Minibinder replacements against a bacterial response regulatory domain-containing protein

The target is a bacterial response regulatory domain-containing protein, possibly just one domain of it: MCRVLVIDDEEDVRVALQRRLAREGHKVSTEGTEAQALETISASEPPFDIVLTDMLMENSDSGLNILKAVVSRDIFTEVIVLTAYGNVANAVECMKHGAFDYVEKNVPGVDVYELIVLKVDQAMEQRRSTTQTVRKLEELRRNVDKSKRKK

The starting minibinder, the first incumbent, is: MSDELVERYVRVLLEKLAGEESLRRALKRFIAVFRSTEDPEEKERMKRRFKERADEIFGIFARELREIERSE

Predicted complex (target, then binder):
């Protein structure tokens, strides 16, 4: 279970993703515009675990703007980019900036919602591995601090 | 905290985190976004958040990080 933000300007897409991911036990929030999404990301507490964002909305670089806002809010949040079938070049730019992965929408013969569920599971595993490392480092620091106090 | 100090902190952390690929990836995307951020207020918020995280999470490397600060 994780906190997921879905950002897409098509209401049918937002509703379908929210229902599909909620069935997996995730807590899903949605936003329909870049401006609303940026505000929601900045104000999030705790930050979202995973953000799914359409690459193109009101602006041709909305997905990149979302990615940058997510990273600025929390370096551990994973971003998955949704891109139009046949338009991988924009997704590659997001990957250069550290998006976890991308998914092409509307690929013939592909159940995009099942693919998205798979990508979310993969991103959760990446995030879990990172947070486990952070917890180990925090534990090591506390043990050093305790040793200094006794001395 | 200067932009250059952030760059040097990330470099040192990446050297110390060899083998921790998930955390290294997070640091690499942070620095990529940091370099591309032009809004001065947002850049200052990023530096503040980064410093707090570095002190909390990477404090075991505190000696090396303080050495970087003194060499400025």
């Amino acid at each position: 279970m994780c906190r997921v933000l879905v950002i897409d300007d098509e209401e049918d897409v937002r509703v379908a993703l929210q229902r599909r991911l909620a069935r997996e036990g995730h807590k899903v929030s949605t936003e329909g515009t870049e401006a609303q999404a940026l505000e929601t990301i900045s104000a999030s507490e705790p930050p979202f675990d995973i953000v799914l964002t359409d690459m193109l909305m009101e602006n041709s670089d909305s997905g990149l703007n979302i990615l940058k806002a997510v990273v600025s809010r929390d370096i551990f949040t994973e971003v998955i980019v949704l891109t139009a079938y046949g338009n991988v070049a924009n997704a590659v730019e997001c990957m250069k900036h550290g998006a976890f992965d991308y998914v092409e929408k509307n690929v013939p013969g592909v159940d995009v919602y099942e693919l998205i569920v798979l990508k979310v599971d993969q991103a959760m595993e990446q995030r879990r591995s990172t947070t486990q490392t952070v917890r180990k480092l925090e534990e090591l620091r506390r043990n050093v601090d305790k040793s200094k106090r006794k001395k | 905290m200067s932009d250059e100090l952030v760059e040097r902190y990330v470099r040192v952390l990446l050297e110390k985190l060899a083998g921790e690929e998930s955390l290294r990836r997070a640091l690499k995307r942070f620095i990529a976004v940091f370099r591309s951020t032009e809004d001065p207020e947002e850049k200052e918020r990023m530096k503040r958040r980064f410093k707090e995280r570095a002190d909390e999470i990477f404090g075991i490397f505190a000696r090396e990080l303080r050495e970087i600060e003194r060499s400025e």

All structures here are modelled, and every verdict on binding is a prediction drawn from them, not a measurement.

Problem: How does a mutant fare with R to W at position 25, in the binder's second helix, and I to H at position 60, in a loop?

Solution: It ranks lower and is dropped. R25 forms a salt bridge with target E78, hydrogen-bonds to the G98 backbone and rests against F100, whereas uncharged W25 only lies against G98. The more polar H60 leaves target L140 and just grazes L137 and R141. Either replacement could be responsible.

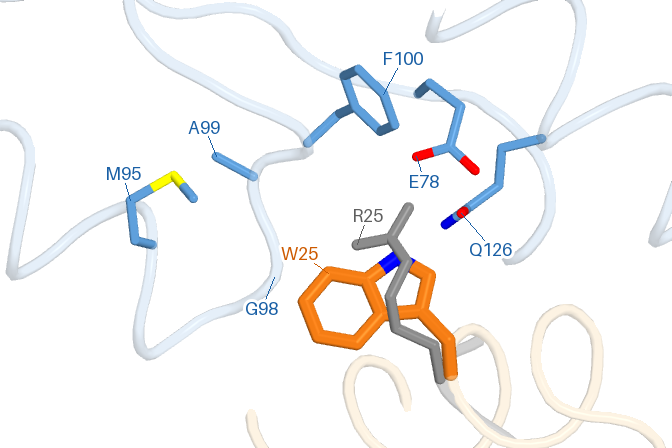
R to W at position 25 near target E78, G98 and F100, with the old side chain gray, the new one orange and target residues blue. The close-ups each come from a single predicted structure, whose polar contacts are dashed; the discussion ignores those that don't recur across predictions.

Problem: What happens with R to L at position 25 alone?

Solution: Predicted binding is essentially unchanged, and the incumbent stays. L25 gives up the arginine's contacts and merely brushes target Q126. The R25 salt bridge therefore seems dispensable, and the previous setback more likely reflects tryptophan's bulk or the histidine at 60.

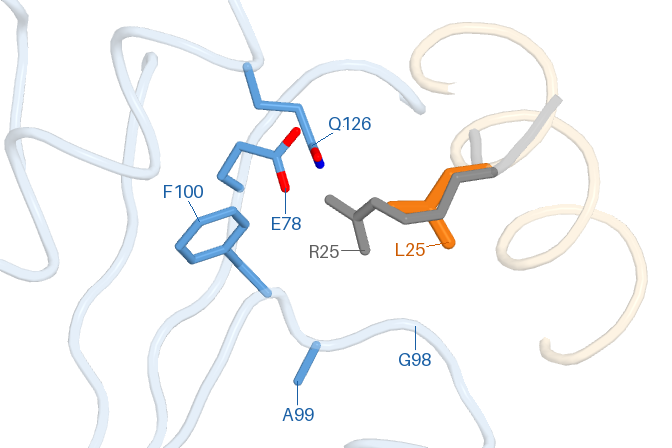
R to L at position 25, with target E78, G98, F100 and Q126.

Problem: What comes of M to L at position 46 with R to K at position 53, both in the third helix?

Solution: The mutant ranks about level and is not kept. L46 sits against target S72 as methionine does. K53 preserves the positive charge and the salt bridge to target D74, though not the contact with F76. Binder R25 and R29 lose hydrogen bonds to the target's G98 and T77 backbones, respectively, at no evident net cost.

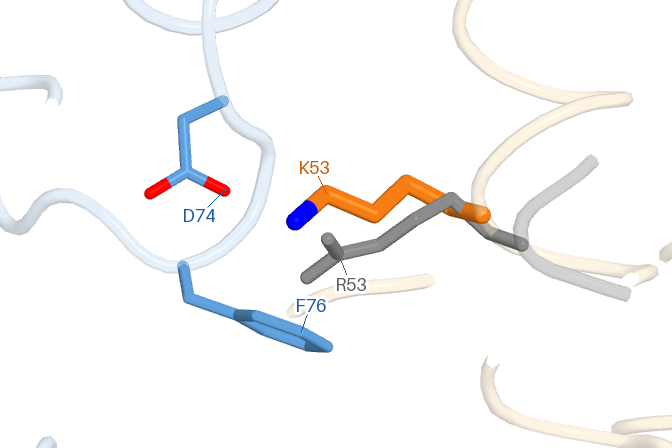
R to K at position 53, with target D74 and F76.

Problem: What is the effect of I to S at position 57, in the third helix?

Solution: This mutant comes out ahead in the prediction and becomes the incumbent. I57 touches target F76 and V134, while S57 retains only V134. The contacts do not explain the gain, although a smaller side chain might let the helix settle more comfortably.

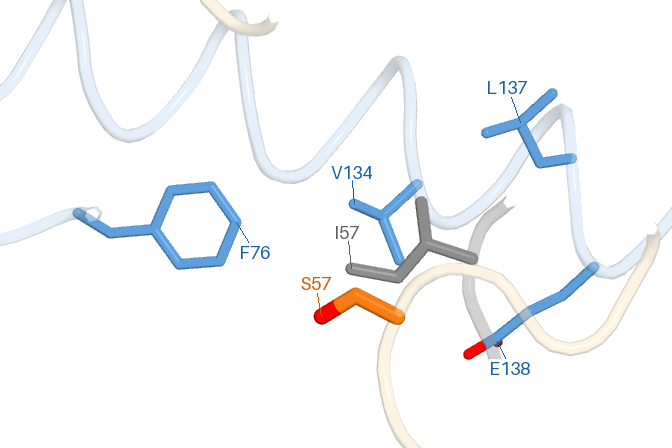
I to S at position 57, with target F76, V134 and L137.

Problem: How does L to R at position 27, in the second helix, affect the design?

Solution: It ranks far lower and is discarded. L27 makes only glancing contact with target I75, and the mutant cannot be placed reliably on the target. Perhaps leucine supports the binder's own core, where a charged arginine would be hard to accommodate.

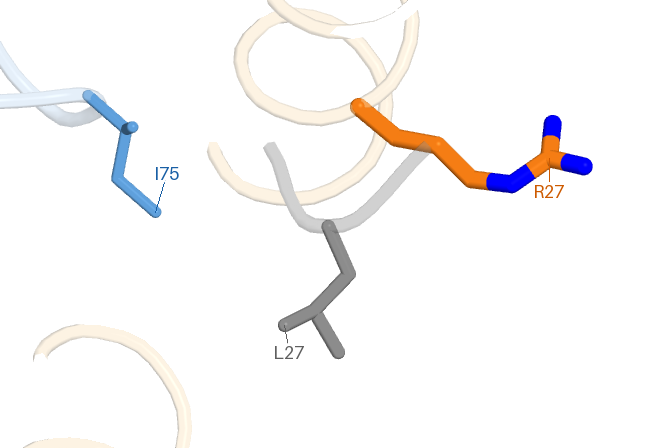
L to R at position 27, beside target I75.

Problem: What follows from L to F at position 23, R to P at position 49 and R to Q at position 63, in the second, third and fourth helices?

Solution: Predicted binding is greatly reduced, so the incumbent stands. No dependable bound arrangement emerges. In the incumbent, L23 nestles against target F76, T130 and T133, R49 hydrogen-bonds to the target's S42 backbone and lies along R73, and R63 has no lasting contact. Proline within a helix is a plausible culprit, but a larger residue at 23 could also contribute.

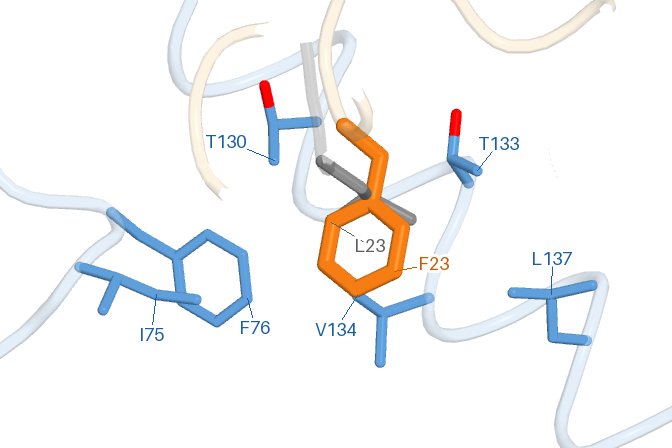
L to F at position 23, with target F76, T130 and T133.

Problem: Where does a mutant land with R to D at position 49, I to F at position 60 and A to D at position 62, in the fourth helix?

Solution: It is far inferior by the score and is set aside. Its position on the target is too uncertain to read new contacts. D49 reverses a charge and cannot match arginine's reach to the target's S42 backbone. F60 puts a ring where isoleucine meets target L140 and R141, and D62 adds charge at a site with no stable contact. The blame cannot be apportioned.

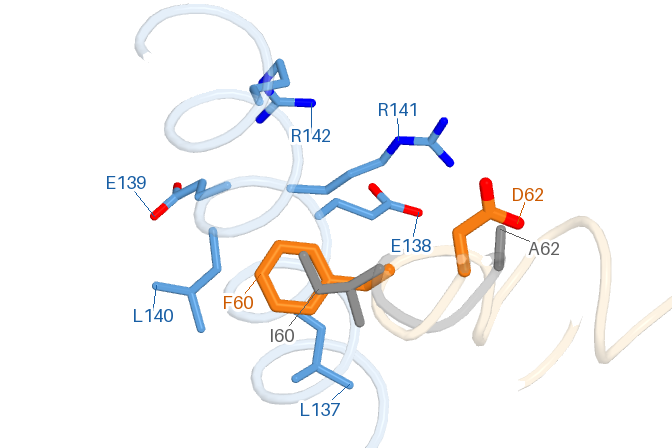
I to F at position 60 and A to D at position 62, laid onto the earlier design's pose, near target L137, L140 and R141.

Problem: What do L to Y at position 23 and V to L at position 33, both in the second helix, produce?

Solution: The pair comes out behind in the prediction and is not adopted. Y23 still meets target F76 and T130 but trades T133 for V134, and L33 adds target S72 to valine's K68 and V71. Binder S57 gains target F76, but S22 loses its hydrogen bond to T130, I60 leaves L140, and R53 approaches the similarly charged R127. The larger side chains may be nudging the binder out of its fit.

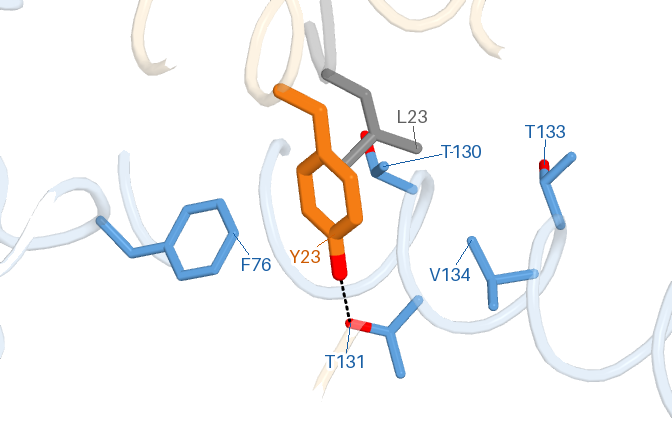
L to Y at position 23, with target F76, T130, T133 and V134.

Problem: How does the prediction respond to R to D at position 29, in the second helix?

Solution: The mutant ranks lower, and arginine stays. R29 lies against target V71 and G98, hydrogen-bonds to the I75 and G98 backbones and forms a salt bridge with E78. D29 only skims V71 and H97, and the binder moves, with S22, R25 and I60 losing contacts as others form. A short, negative side chain seems poorly suited to a site offering backbone carbonyls and a glutamate.

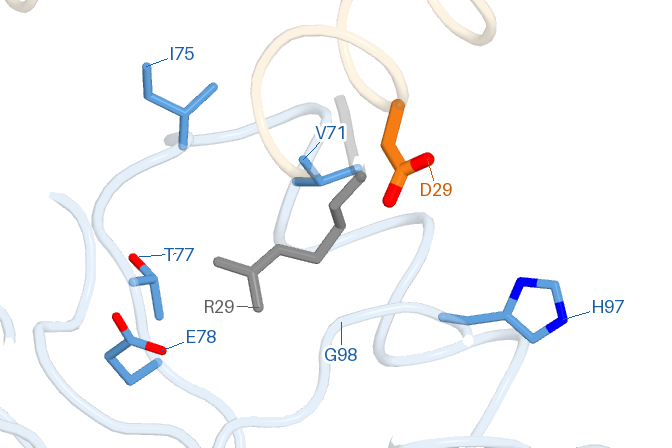
R to D at position 29, with target V71, I75, E78, H97 and G98.

Problem: What results from A to K at position 32, in the second helix, with R to K at position 53?

Solution: Predicted binding is improved, and both replacements enter the incumbent. A32 has no consistent partner, but the longer K32 hydrogen-bonds to the backbone of target K96 and lies against K96 and H97. K53 keeps arginine's contacts with target D74, I75 and F76, and binder R25 gains F100. The new reach at 32 is the likelier cause, though it is not tested alone.

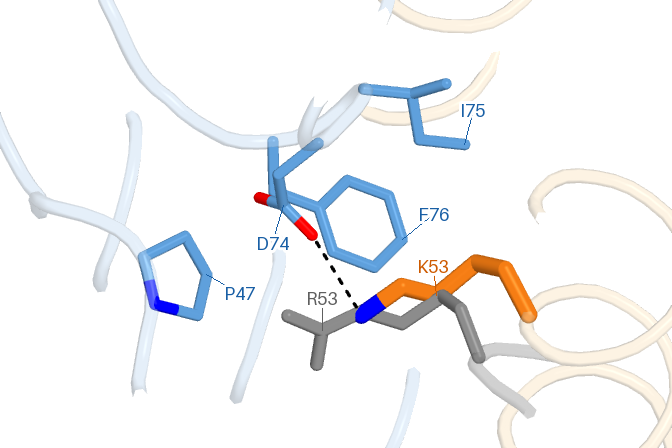
R to K at position 53, with target D74, I75 and F76.

Problem: How do S to H at position 22, in the second helix, M to S at position 46 and G to Y at loop position 59 fare together?

Solution: They rank far lower, and none is kept. H22 hydrogen-bonds to target Q126 instead of T130, S46 scarcely reaches target S72, and Y59 leans on target E138 where glycine only brushes R141. Binder L23 loses target V134, and R25 loses A99 and F100. Although R49 gains a bond to the target's S42 backbone, the second helix appears less well seated, for reasons no single replacement can be shown to cause.

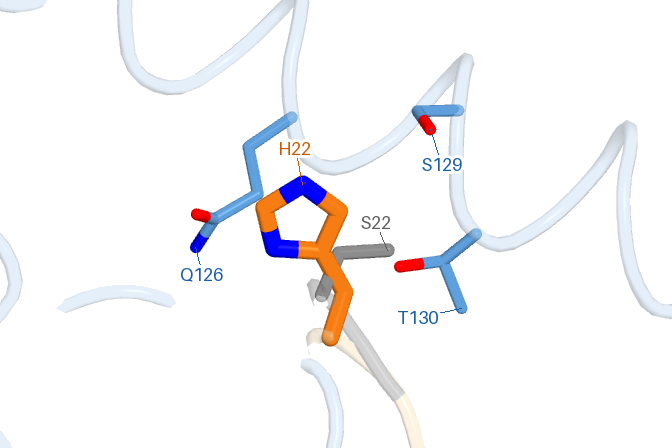
S to H at position 22, with target Q126, S129 and T130.

Problem: What does M to A at position 46 do by itself?

Solution: The mutant falls far behind in the prediction and is rejected. M46 rests on target S72, while the alanine version yields no trustworthy complex. Shortening the side chain may remove support that this particular design needs, but that contact hardly explains so large a drop.

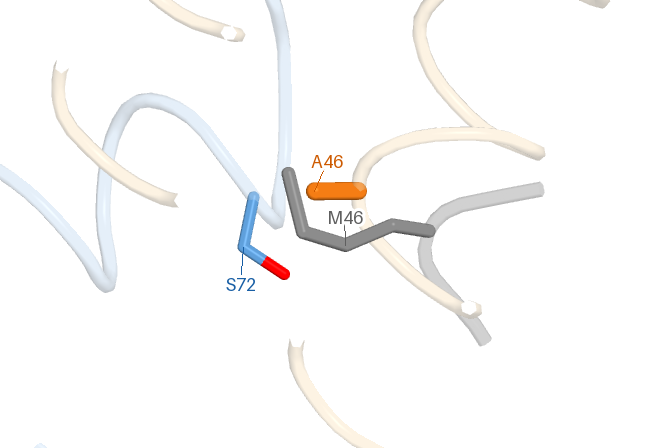
M to A at position 46, laid onto the earlier design's pose, beside target S72.

Problem: What happens with E to R at position 4, in the first helix, A to P at position 26, in the second, and T to L at loop position 37?

Solution: This mutant is superior by the score and takes over as incumbent. P26 touches target I75 as well as alanine's partner F76, so its compact nonpolar ring may suit this hydrophobic patch despite proline's tendency to strain helices. L37 newly grazes target S72, and position 4 stays clear of the target. Binder S22 now meets target S129 and hydrogen-bonds to T133 and, through its own backbone, T130, while E20 loses its bond to T133 and L23 leaves T130. No one replacement can claim the gain.

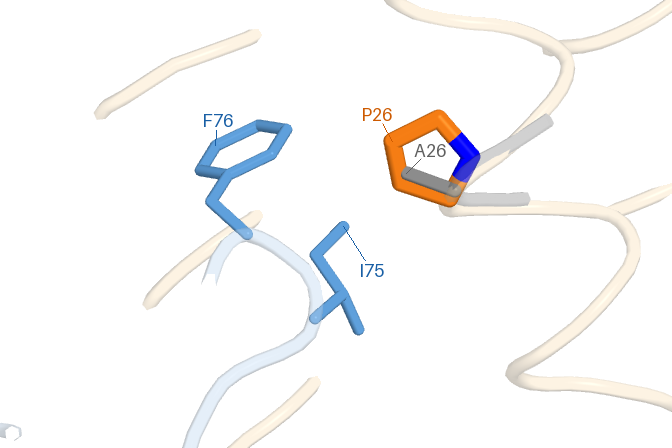
A to P at position 26, with target I75 and F76.

Problem: How does S to N at position 22 compare?

Solution: Predicted binding holds about steady, so serine remains. N22 preserves the hydrogen bonds to target T130 and T133 and adds bonding to S129. These exposed polar groups can also pair with water, which may be why extra bonds bring little.

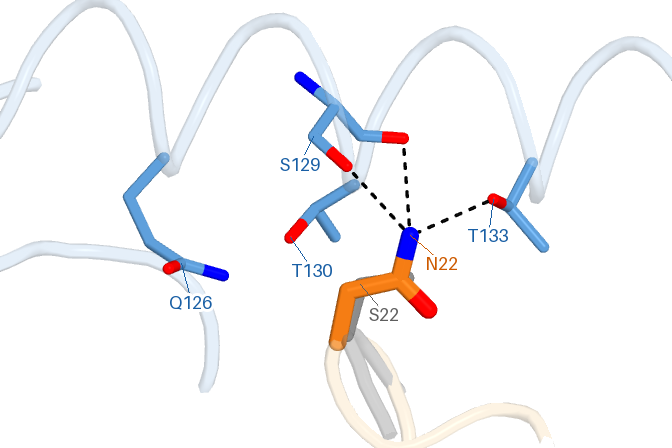
S to N at position 22, with target S129, T130 and T133.

Problem: What is the outcome of P to V at position 26, L to T at position 37 and G to L at position 59?

Solution: The mutant is inferior by the score, and the incumbent holds. V26 covers target I75 and F76 as proline does, T37 loses the light touch on S72, and L59 settles against R141. Binder L23 and F30 gain contacts, but S22 loses target S129 and its backbone bond to T130, and M46 leaves V71. Altered backbone preferences at 26 or 59 might matter, though the replacements are not separated.

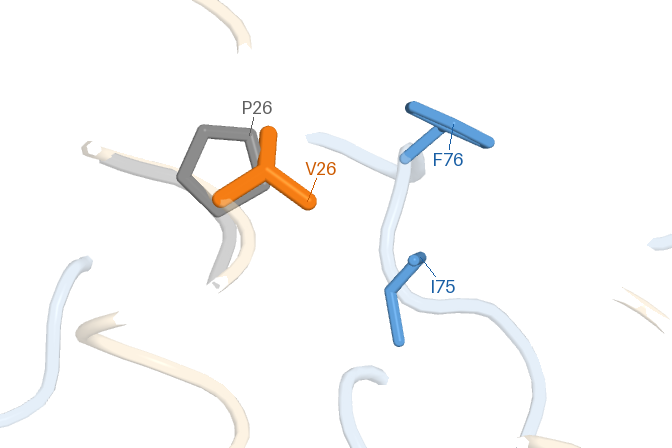
P to V at position 26, with target I75 and F76.

Problem: How does M to A at position 46 fare in the present incumbent?

Solution: Here it ranks higher and is carried forward. M46 touches target V71 and S72, and A46 keeps only S72. Binder F30 now reaches target V71, and R49 forms a salt bridge with target E45, suggesting that the smaller residue lets its neighbours approach. The same replacement fared far worse before positions 4, 26 and 37 changed, so its value appears to depend on its surroundings.

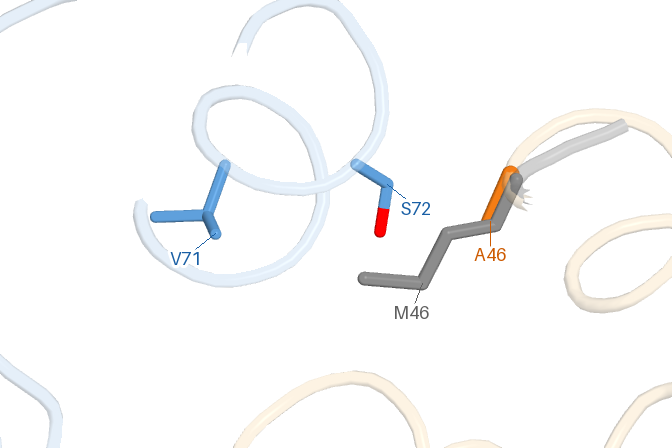
M to A at position 46, with target V71 and S72.

Problem: With A46 in place, what does S to N at position 22 do?

Solution: The ranking hardly moves, and the incumbent is retained. N22 again adds hydrogen bonding to target S129 while keeping T130 and T133, and binder S57 loses target V134. Either small polar residue seems adequate at 22.

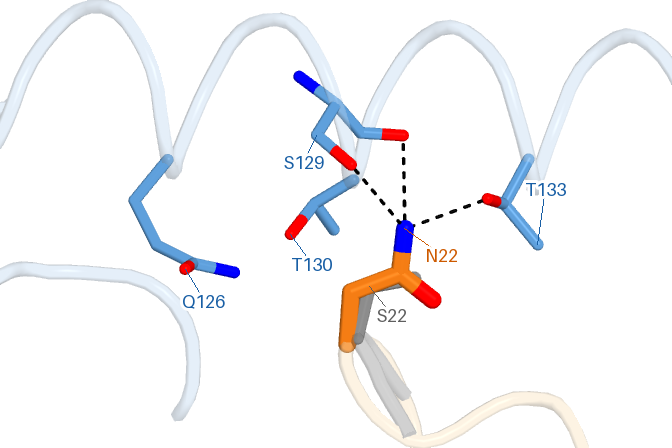
S to N at position 22, with target S129, T130 and T133.

The best design carries R4, P26, K32, L37, A46, K53 and S57, and ranks far higher than the start, with a confidently predicted interface: MSDRLVERYVRVLLEKLAGEESLRRPLKRFIKVFRSLEDPEEKERAKRRFKEKADESFGIFARELREIERSE

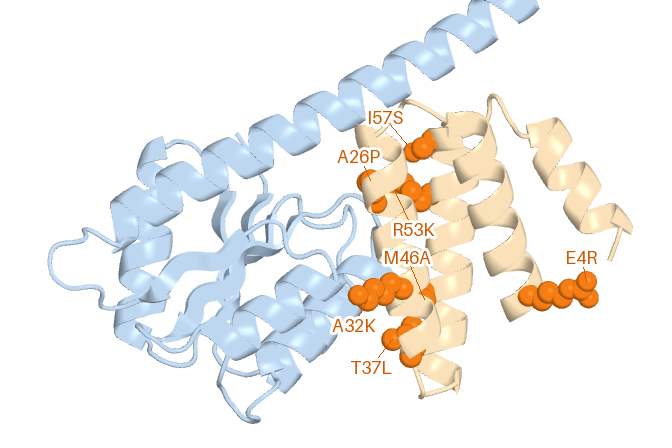
The final complex, with the target pale blue, the binder pale orange and side chains that differ from the start as orange spheres.

The predictions favor a binder whose second helix covers target V71, I75 and F76 with nonpolar side chains, here L23, P26, F30 and V33. They favor arginine at 29, reaching target E78 and nearby backbone groups, whereas R25 can give way to leucine. Long, positive residues accompany the best designs at 32, by target K96 and H97, at 49, by E45, and at 53, by D74. Serine or asparagine suits position 22, facing target S129, T130 and T133, and I60 covers L140 and R141. Small residues are favored at 57 and, only in the later background, at 46.

The predictions argue against aspartate at 29 and arginine at 27. More tentatively, since these are tested only in combination, they discourage aromatic rings at 22, 23, 25 and 60, bulk in place of G59, and proline or aspartate at 49.